The starting design was an 84-residue minibinder against a cystatin-B-like protein from Galloanserae.

Target: MLCGGASATKPATSETQKIADEVKPQLEEKEGKTFDVFTAVEFKTQVVAGTNYFIKVHVGNDEFVHLRVFKSLPHENKPLSLHGYQSSKLKHDELTYF

Starting design: ESYLARMFMNVLRKFHEGKIEELADEYTAEELKLIVDVVEELAEELQGEEEVNVVLDEDERVRMNFKELREKLKELVRKLEERQ

Modelled complex:
């Protein structure tokens, strides 16, 4: 059951997709390939002098990646940064605080 | 780490420790108002404010009520502004 709390996994929104799209080039560089399908499906967050977003992204063929994206505090206006990721995930693999 | 980030994390730690009133000796009303704005914007981004996951330190992960934090900070700001 998806919860509405800040720590619970939530369905992705258009804002989630924007965050994923912004770090997509960083992921593609680290993976050495491009992704034609890159659909955020769910996310969760934690506050750490900014916010870590943990995002499950569908990349086609029943394959998923999990991203850890850091967003600095409001008013700091720094670019989003891909701080970690887990590739080769399955649809029902749970997002964790990795 | 920016001054804003250091101030924000200090505010969260004081709130967690039940020592919010000590911030009146550390920061101006203007500085605390900025933190109120940050807390409000984060609550909106997170789409919830009653159980926010916070990492205070490498081994210290807590849940905080940002609604309560915001209310306490606003009251502290009012008290500081009344000291003039």
């Amino acid at each position: 059951m998806l919860c509405g709390g800040a720590s619970a996994t939530k369905p992705a929104t258009s804002e989630t997709q924007k965050i994923a799209d912004e770090v997509k080039p960083q992921l593609e560089e680290k993976e050495g390939k491009t992704f034609d399908v890159f659909t955020a499906v769910e996310f969760k967050t934690q506050v750490v002098a900014g916010t870590n977003y943990f995002i499950k992204v569908h990349v086609g063929n029943d394959e998923f990646v999990h991203l850890r994206v850091f967003k600095s505090l409001p008013h700091e206006n720094k670019p989003l940064s891909l701080h970690g990721y887990q590739s080769s995930k399955l649809k029902h693999d749970e997002l964790t605080y990795f | 780490e920016s001054y804003l980030a250091r101030m924000f994390m200090n505010v969260l730690r004081k709130f967690h420790e039940g020592k919010i009133e000590e911030l009146a000796d550390e920061y101006t009303a203007e500085e605390l108002k900025l933190i109120v704005d940050v807390v409000e914007e984060l609550a909106e981004e997170l789409q919830g404010e009653e159980e926010v996951n916070v990492v205070l330190d490498e081994d210290e992960r807590v849940r905080m009520n940002f609604k309560e934090l915001r209310e306490k900070l606003k009251e502290l700001v009012r008290k500081l502004e009344e000291r003039q």

Every structure and outcome described here was computed, and none was measured in a lab.

The binder met the target with two helices and a strand. From its first helix, L4, F8 and M9 covered a hydrophobic patch formed by the target's V47, A49 and L73, while nearby S2 hydrogen-bonded to target E76. Its third helix laid L34, E41 and L42 against the target's P74–H75 loop, paired E45 with target K71, and ended with L46 on target T45. On the binder's strand, N53 and V55 made backbone hydrogen bonds with target V47, and N53 also bonded to target Y97.

Each mutant was built on and compared with the reference, the best design up to that point. Mutations always refer to the binder.

## Mutant 1: V54L

V54L pushed predicted binding downward. On the binder's strand, valine had only grazed target V47, whereas leucine packed against it. Binder E49 gained a salt bridge to target K10, but binder N53 came away from target Q46. The larger side chain may have made its contact at the expense of the strand's fit, and it was not kept.

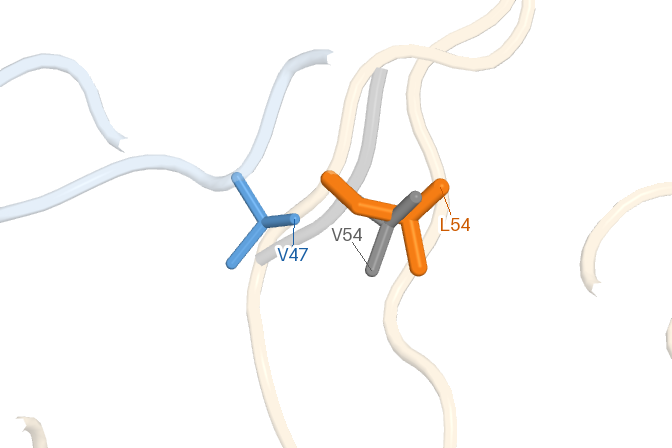
V54L beside target V47, with the old side chain in gray, the new one in orange and target residues in blue. In every panel, a dashed line is a polar contact in that particular model; a bond that most other predictions lack is treated as absent in the text.

## Mutant 2: L42M and V55Y

Applied to the reference, L42M and V55Y disfavored binding in the model. In the third helix, methionine kept leucine's contact with target P74 and also reached V47 and L73. On the strand, tyrosine reproduced valine's contacts, while binder N53 lost its packing on target Q46. Wider contact brought no benefit, and neither mutation could be blamed alone. Both were dropped.

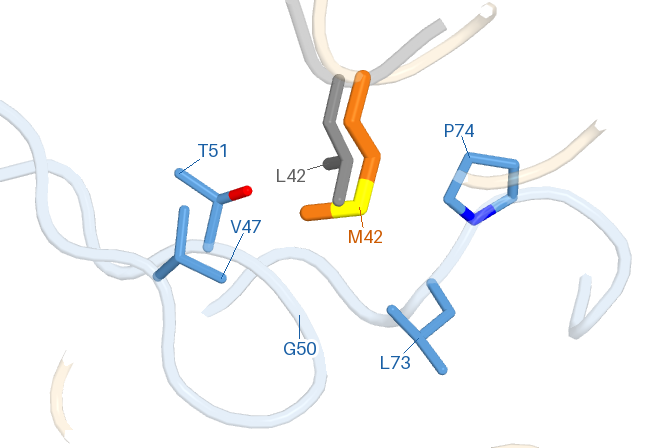
L42M among target V47, L73 and P74.

## Mutant 3: M9F

In silico, M9F lowered affinity for the target sharply. Methionine in the first helix had rested on target A49, but with phenylalanine the binder could not be placed reliably. A flexible chain can plausibly settle against that small loop residue where a rigid ring cannot. M9 stayed.

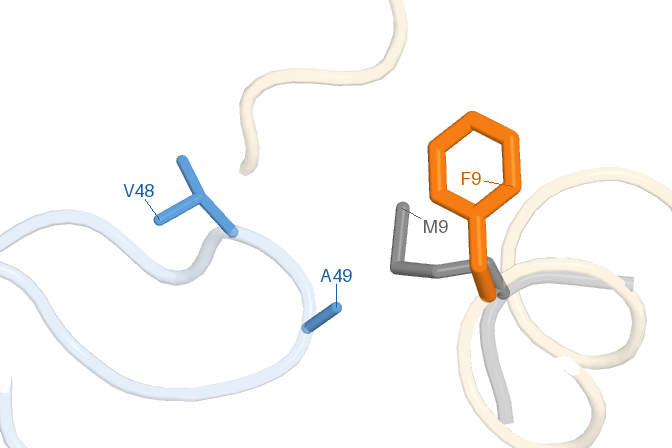
M9F next to target V48 and A49.

## Mutant 4: S2N and F8Y

The mutant carrying S2N and F8Y was predicted to bind more weakly than the reference. Asparagine, near the N-terminus, preserved the hydrogen bond to target E76, and tyrosine covered target V47, A49 and L73 as phenylalanine had. Binder V54 and F66 gained packing on V47, but binder E41 lost its bond to target H75 and N53 left target Q46. A hydroxyl may be unwelcome on this greasy patch, although F8Y was not tested alone. The pair was set aside.

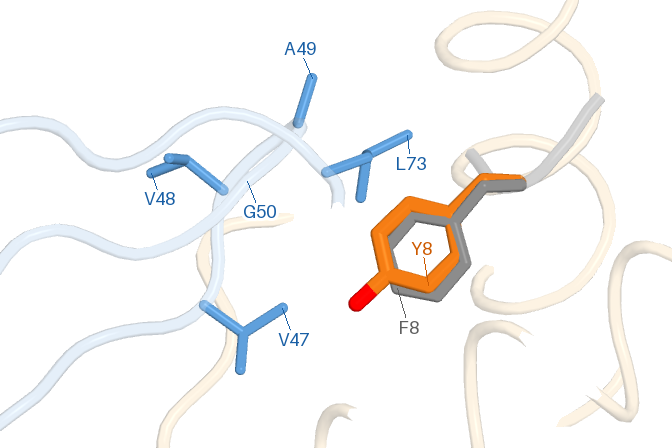
F8Y against target V47, A49 and L73.

## Mutant 5: E1A and E51M

Grafting E1A and E51M onto the reference left its modelled grip about the same. Both sat in binder loops: E1 had only brushed target A49, and neither alanine there nor either residue at 51 held a lasting contact. A salt bridge appeared between binder E49 and target K10 without evident benefit. These positions seemed peripheral, and the reference stood.

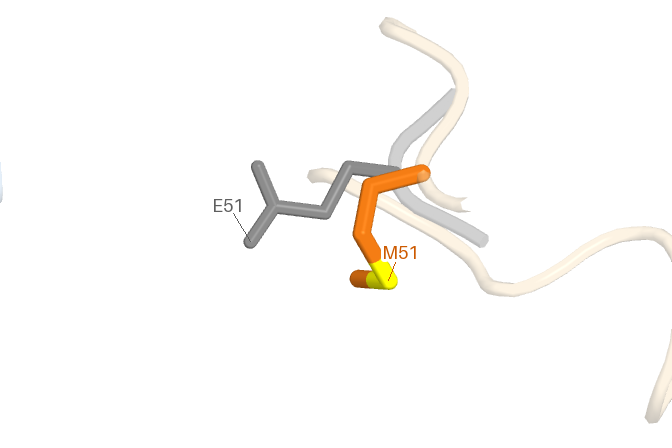
E51M, with no target residue near enough to be drawn.

## Mutant 6: D37P and G48D

With D37P and G48D, binding dropped, per the model. Proline packed on target H75, which aspartate had hardly reached, and the new aspartate in the loop grazed target K10. Binder E45 and E49 gained contacts, but L34 and E41 both let go of H75, and L46 lost its backbone bond to K10. A proline inside the third helix could have distorted it, or the loop could have missed its flexible glycine. Neither mutation was retained.

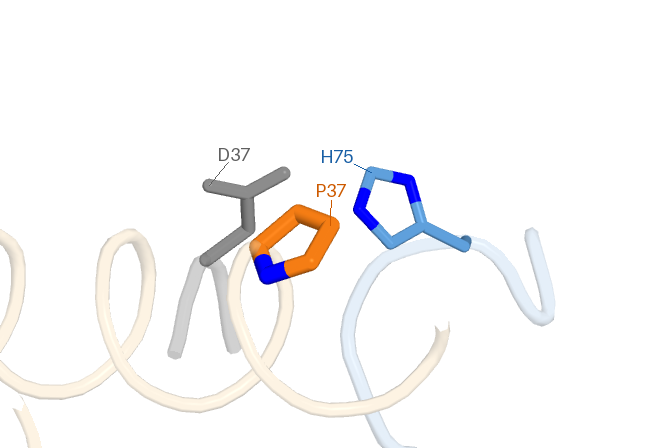
D37P beside target H75.

## Mutant 7: S2N and A5H

Together, S2N and A5H drove predicted binding far down. S2 had bonded to target E76, and A5, in the first helix, had lain just within reach of target A49, L73 and E76. The mutant yielded no trustworthy complex and was discarded. Since S2N had been compatible with docking in mutant 4, crowding by histidine was the likelier cause.

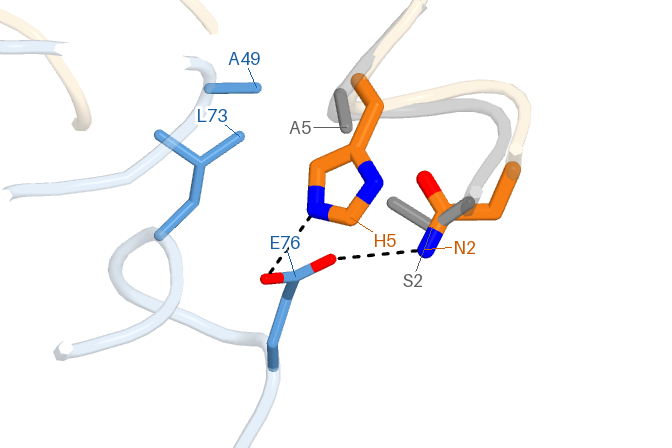
A5H and S2N near target A49, L73 and E76.

## Mutant 8: F8E and L46M

On the reference, F8E and L46M strongly disfavored computed binding. F8 had covered target V47, A49 and L73, and L46 had packed on target T45, but the model found no convincing arrangement for the mutant. Putting a charge on the hydrophobic patch probably cost more than exchanging one nonpolar chain for another, though the two effects were not separated. Both were rejected.

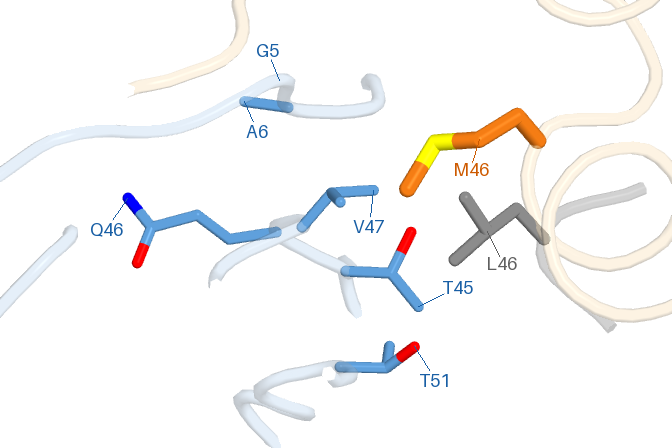
L46M near target T45, Q46, V47 and T51.

## Mutant 9: L46H and F66L

In silico, L46H and F66L raised affinity for the target. At the end of the third helix, histidine still packed on target T45 but gave up the backbone bond to target K10. In the fourth helix, leucine lost phenylalanine's faint touch on target V47. Meanwhile binder M9 reached target V48, and binder E45 hydrogen-bonded to target Y53. Histidine may suit a polar threonine neighbour, or the smaller residue at 66 may have let the binder settle. The pair entered the reference together.

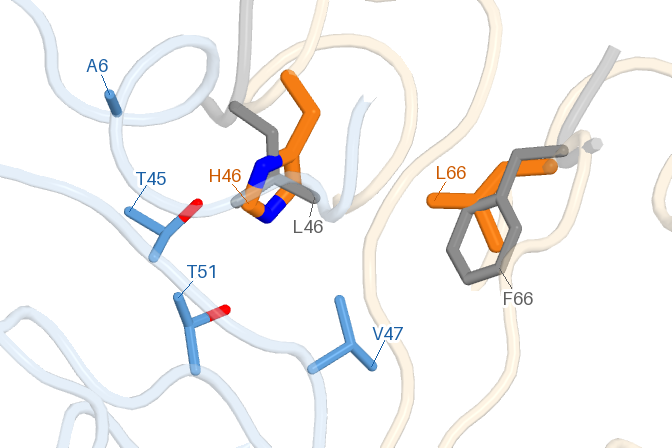
L46H and F66L with target A6, T45, V47 and T51.

## Mutant 10: E45D

The E45D mutant was predicted to bind on par with the reference. Aspartate in the third helix kept the salt bridge to target K71 but not the hydrogen bond to target Y53. Binder L4 and E41 also lost contacts, with target E76 and H75 respectively. The negative charge appeared to matter more than the reach of the side chain. E45 remained.

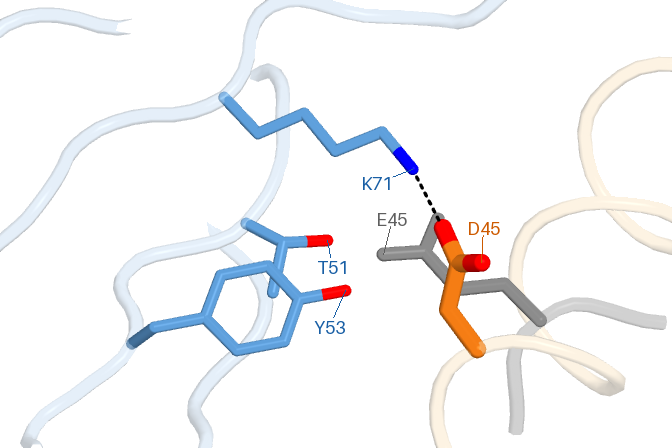
E45D facing target T51, Y53 and K71.

## Mutant 11: V55A

Grafting V55A onto the reference improved its modelled grip. Alanine kept the backbone bond to target V47 and the packing on Q46, giving up only V48. Binder N53 gained packing on target Y97, while L4 lost target E76 and E41 lost its bond to target H75. The position seemed to work largely through its backbone, and a small side chain may have eased the strand pairing. V55A was carried forward.

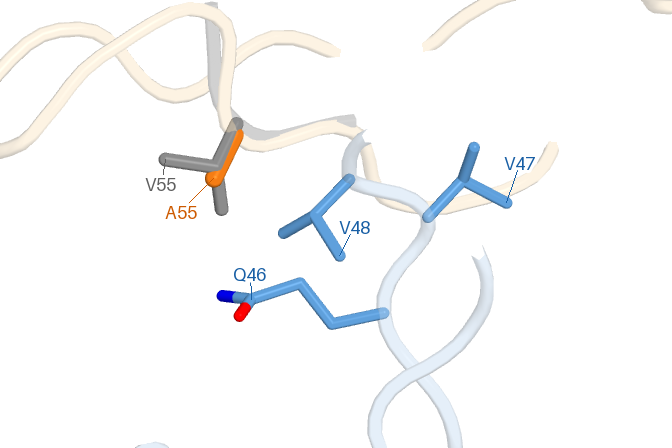
V55A alongside target Q46, V47 and V48.

## Mutant 12: N53L

With N53L, binding fell steeply, per the model. Leucine kept the strand's backbone bond to target V47 and packed on Q46 and Y97, but it could not hydrogen-bond to the Y97 hydroxyl. The third helix suffered too: binder E45 lost contacts with target T51 and Y53, and binder H46 left target T45. Nonpolar packing was apparently no substitute for a polar partner here, so N53 stayed.

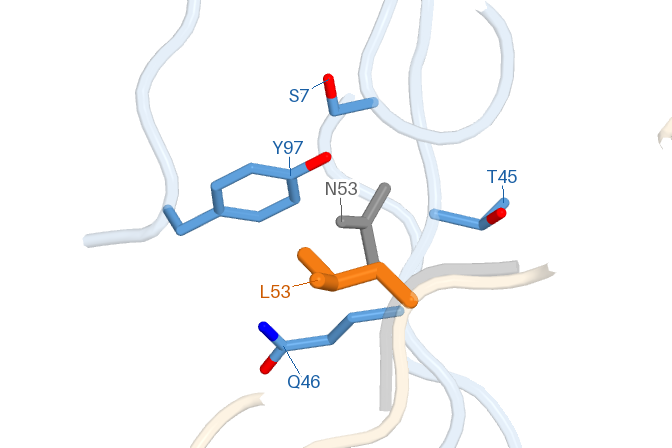
N53L among target S7, T45, Q46 and Y97.

## Mutant 13: A5G

A5G pushed predicted binding upward. Like alanine, glycine only skimmed target A49, L73 and E76. The gains lay in the third helix, where binder V38 now packed on target P74 and E45 on target K71. Glycine usually costs helix stability, but removing the methyl group may have let the binder sit closer, which would also fit the result with histidine in mutant 7. A5G joined the reference.

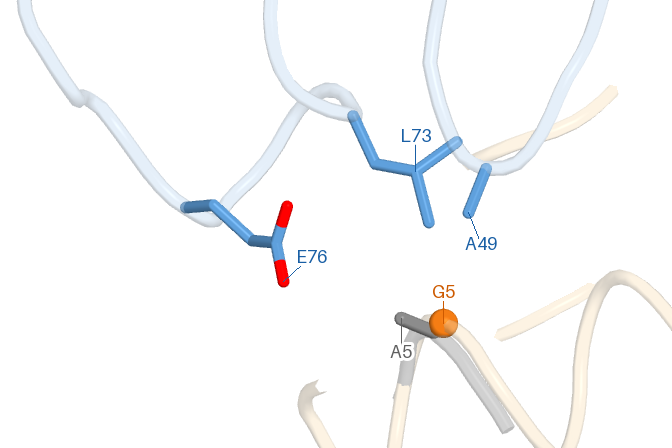
A5G opposite target A49, L73 and E76.

## Mutant 14: N53D

Applied to the reference, N53D was roughly neutral for computed binding. Aspartate maintained the backbone bond to target V47 and the hydrogen bond to Y97, and added packing on Y97 and a bond to target S7. Set beside the leucine result, this suggested that the site wanted a hydrogen-bond acceptor, charged or not. The reference kept asparagine.

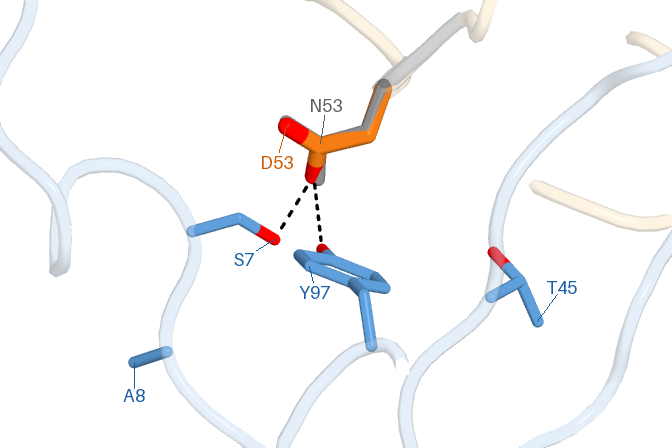
N53D near target S7, A8, T45 and Y97.

## Mutant 15: E49I

In silico, E49I made little difference to affinity. This loop position exchanged a salt bridge with target K10 for packing against the same residue. Lysine offers a hydrocarbon stem as well as a charged tip, so either contact may have served, or neither mattered much. The mutation was not adopted.

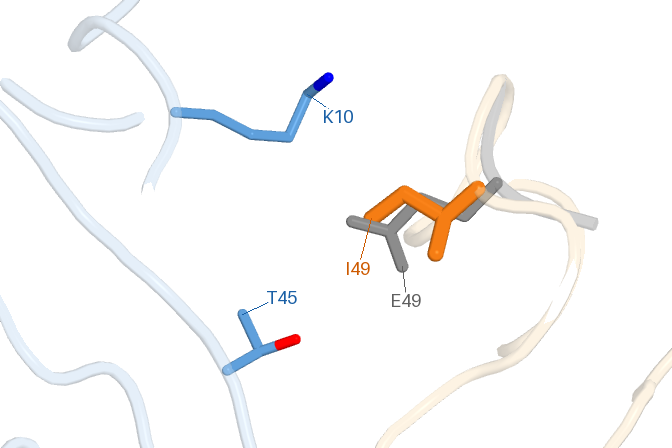
E49I beside target K10 and T45.

## Mutant 16: L12E and L42R

The mutant with L12E and L42R was predicted to bind far more weakly than the reference. L12, in the first helix, had lightly touched target V47, and L42, in the third, had packed on target P74. With both replaced, no dependable binding mode emerged. Charges at these nonpolar positions could have upset the interface or the packing between the binder's helices. Both leucines were kept.

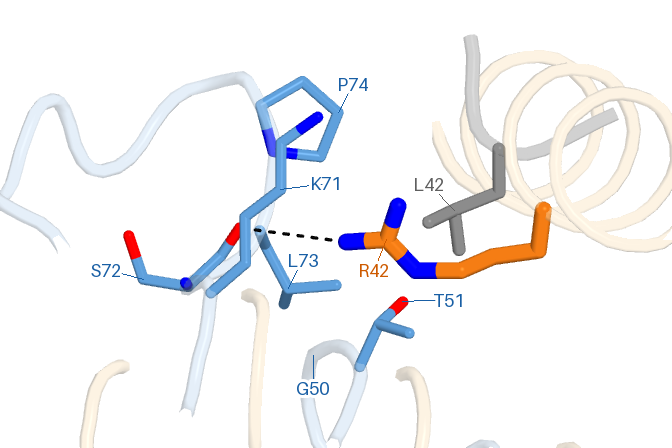
L42R near target T51, K71, L73 and P74.

## Mutant 17: V54I

Grafting V54I onto the reference greatly loosened its modelled grip. Isoleucine packed on target V47, which valine had scarcely met, but binder V52 lost its own contact with V47 and binder E45 stopped packing on target K71. As with leucine, extra bulk seemed to disturb the neighbouring contacts, although these changes did not fully explain so large a drop. V54 stayed.

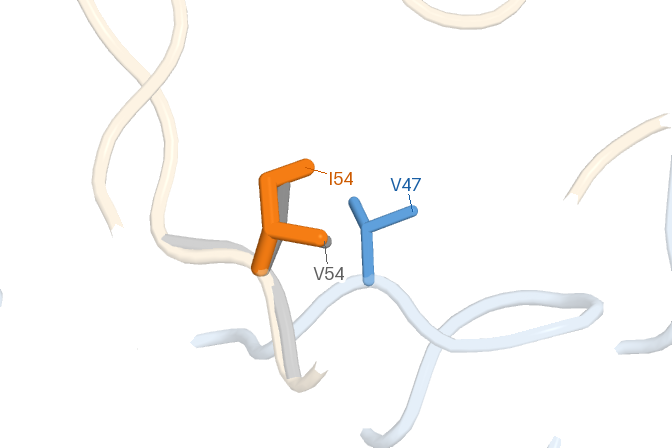
V54I against target V47.

## Mutant 18: L42R

With L42R alone, binding dropped heavily, per the model. Arginine abandoned target P74 and hydrogen-bonded to target T51. Binder L4, N53 and V54 found new contacts, but E45 lost its packing on target K71, V52 left target V47, and N53 lost its bond to target Y97. A long cation probably fitted poorly between the proline and the like-charged K71. This mutation was thus damaging even without L12E, and it was rejected.

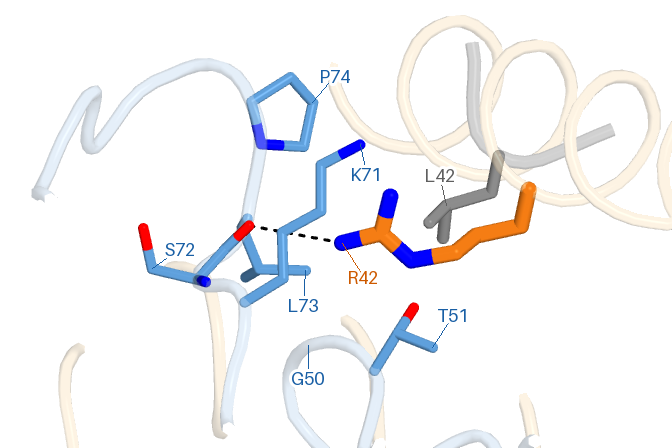
L42R with target T51, K71, L73 and P74.

## What the target wants

The best design carried A5G, L46H, V55A and F66L. It had a confidently modelled interface and was predicted to bind far better than the starting design.

Final design: ESYLGRMFMNVLRKFHEGKIEELADEYTAEELKLIVDVVEELAEEHQGEEEVNVALDEDERVRMNLKELREKLKELVRKLEERQ

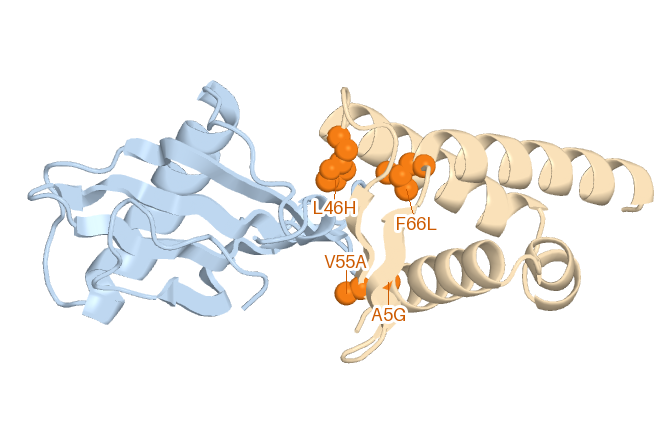
The whole final complex, with the target in pale blue, the binder in pale orange and side chains that differ from the start as orange spheres.

The predictions favored nonpolar cover for the target's V47–A49 stretch and L73, supplied by binder L4, F8 and flexible M9, with as little side chain as possible at position 5. They likewise favored hydrophobic residues against target P74 and H75, with leucine at 42 supported by L34 and V38. Along the same helix, either acid at 45 served target K71. Histidine at 46 packed on and hydrogen-bonded to target T45, though its benefit was seen only together with F66L.

On the binder's strand, the predictions favored backbone pairing with target V47, an acceptor such as asparagine or aspartate at 53 for target Y97, valine at 54 and alanine at 55. Positions 1, 49 and 51 tolerated the changes tried.

The clearest things to avoid were an aromatic ring at 9, arginine at 42, leucine at 53 and added bulk at 54. Paired mutations also cast doubt on a large residue at 5, a polar or charged one at 8 and proline at 37. Across the series, larger side chains that touched more of the target often lowered predicted binding, while two of the gains came simply from trimming a side chain.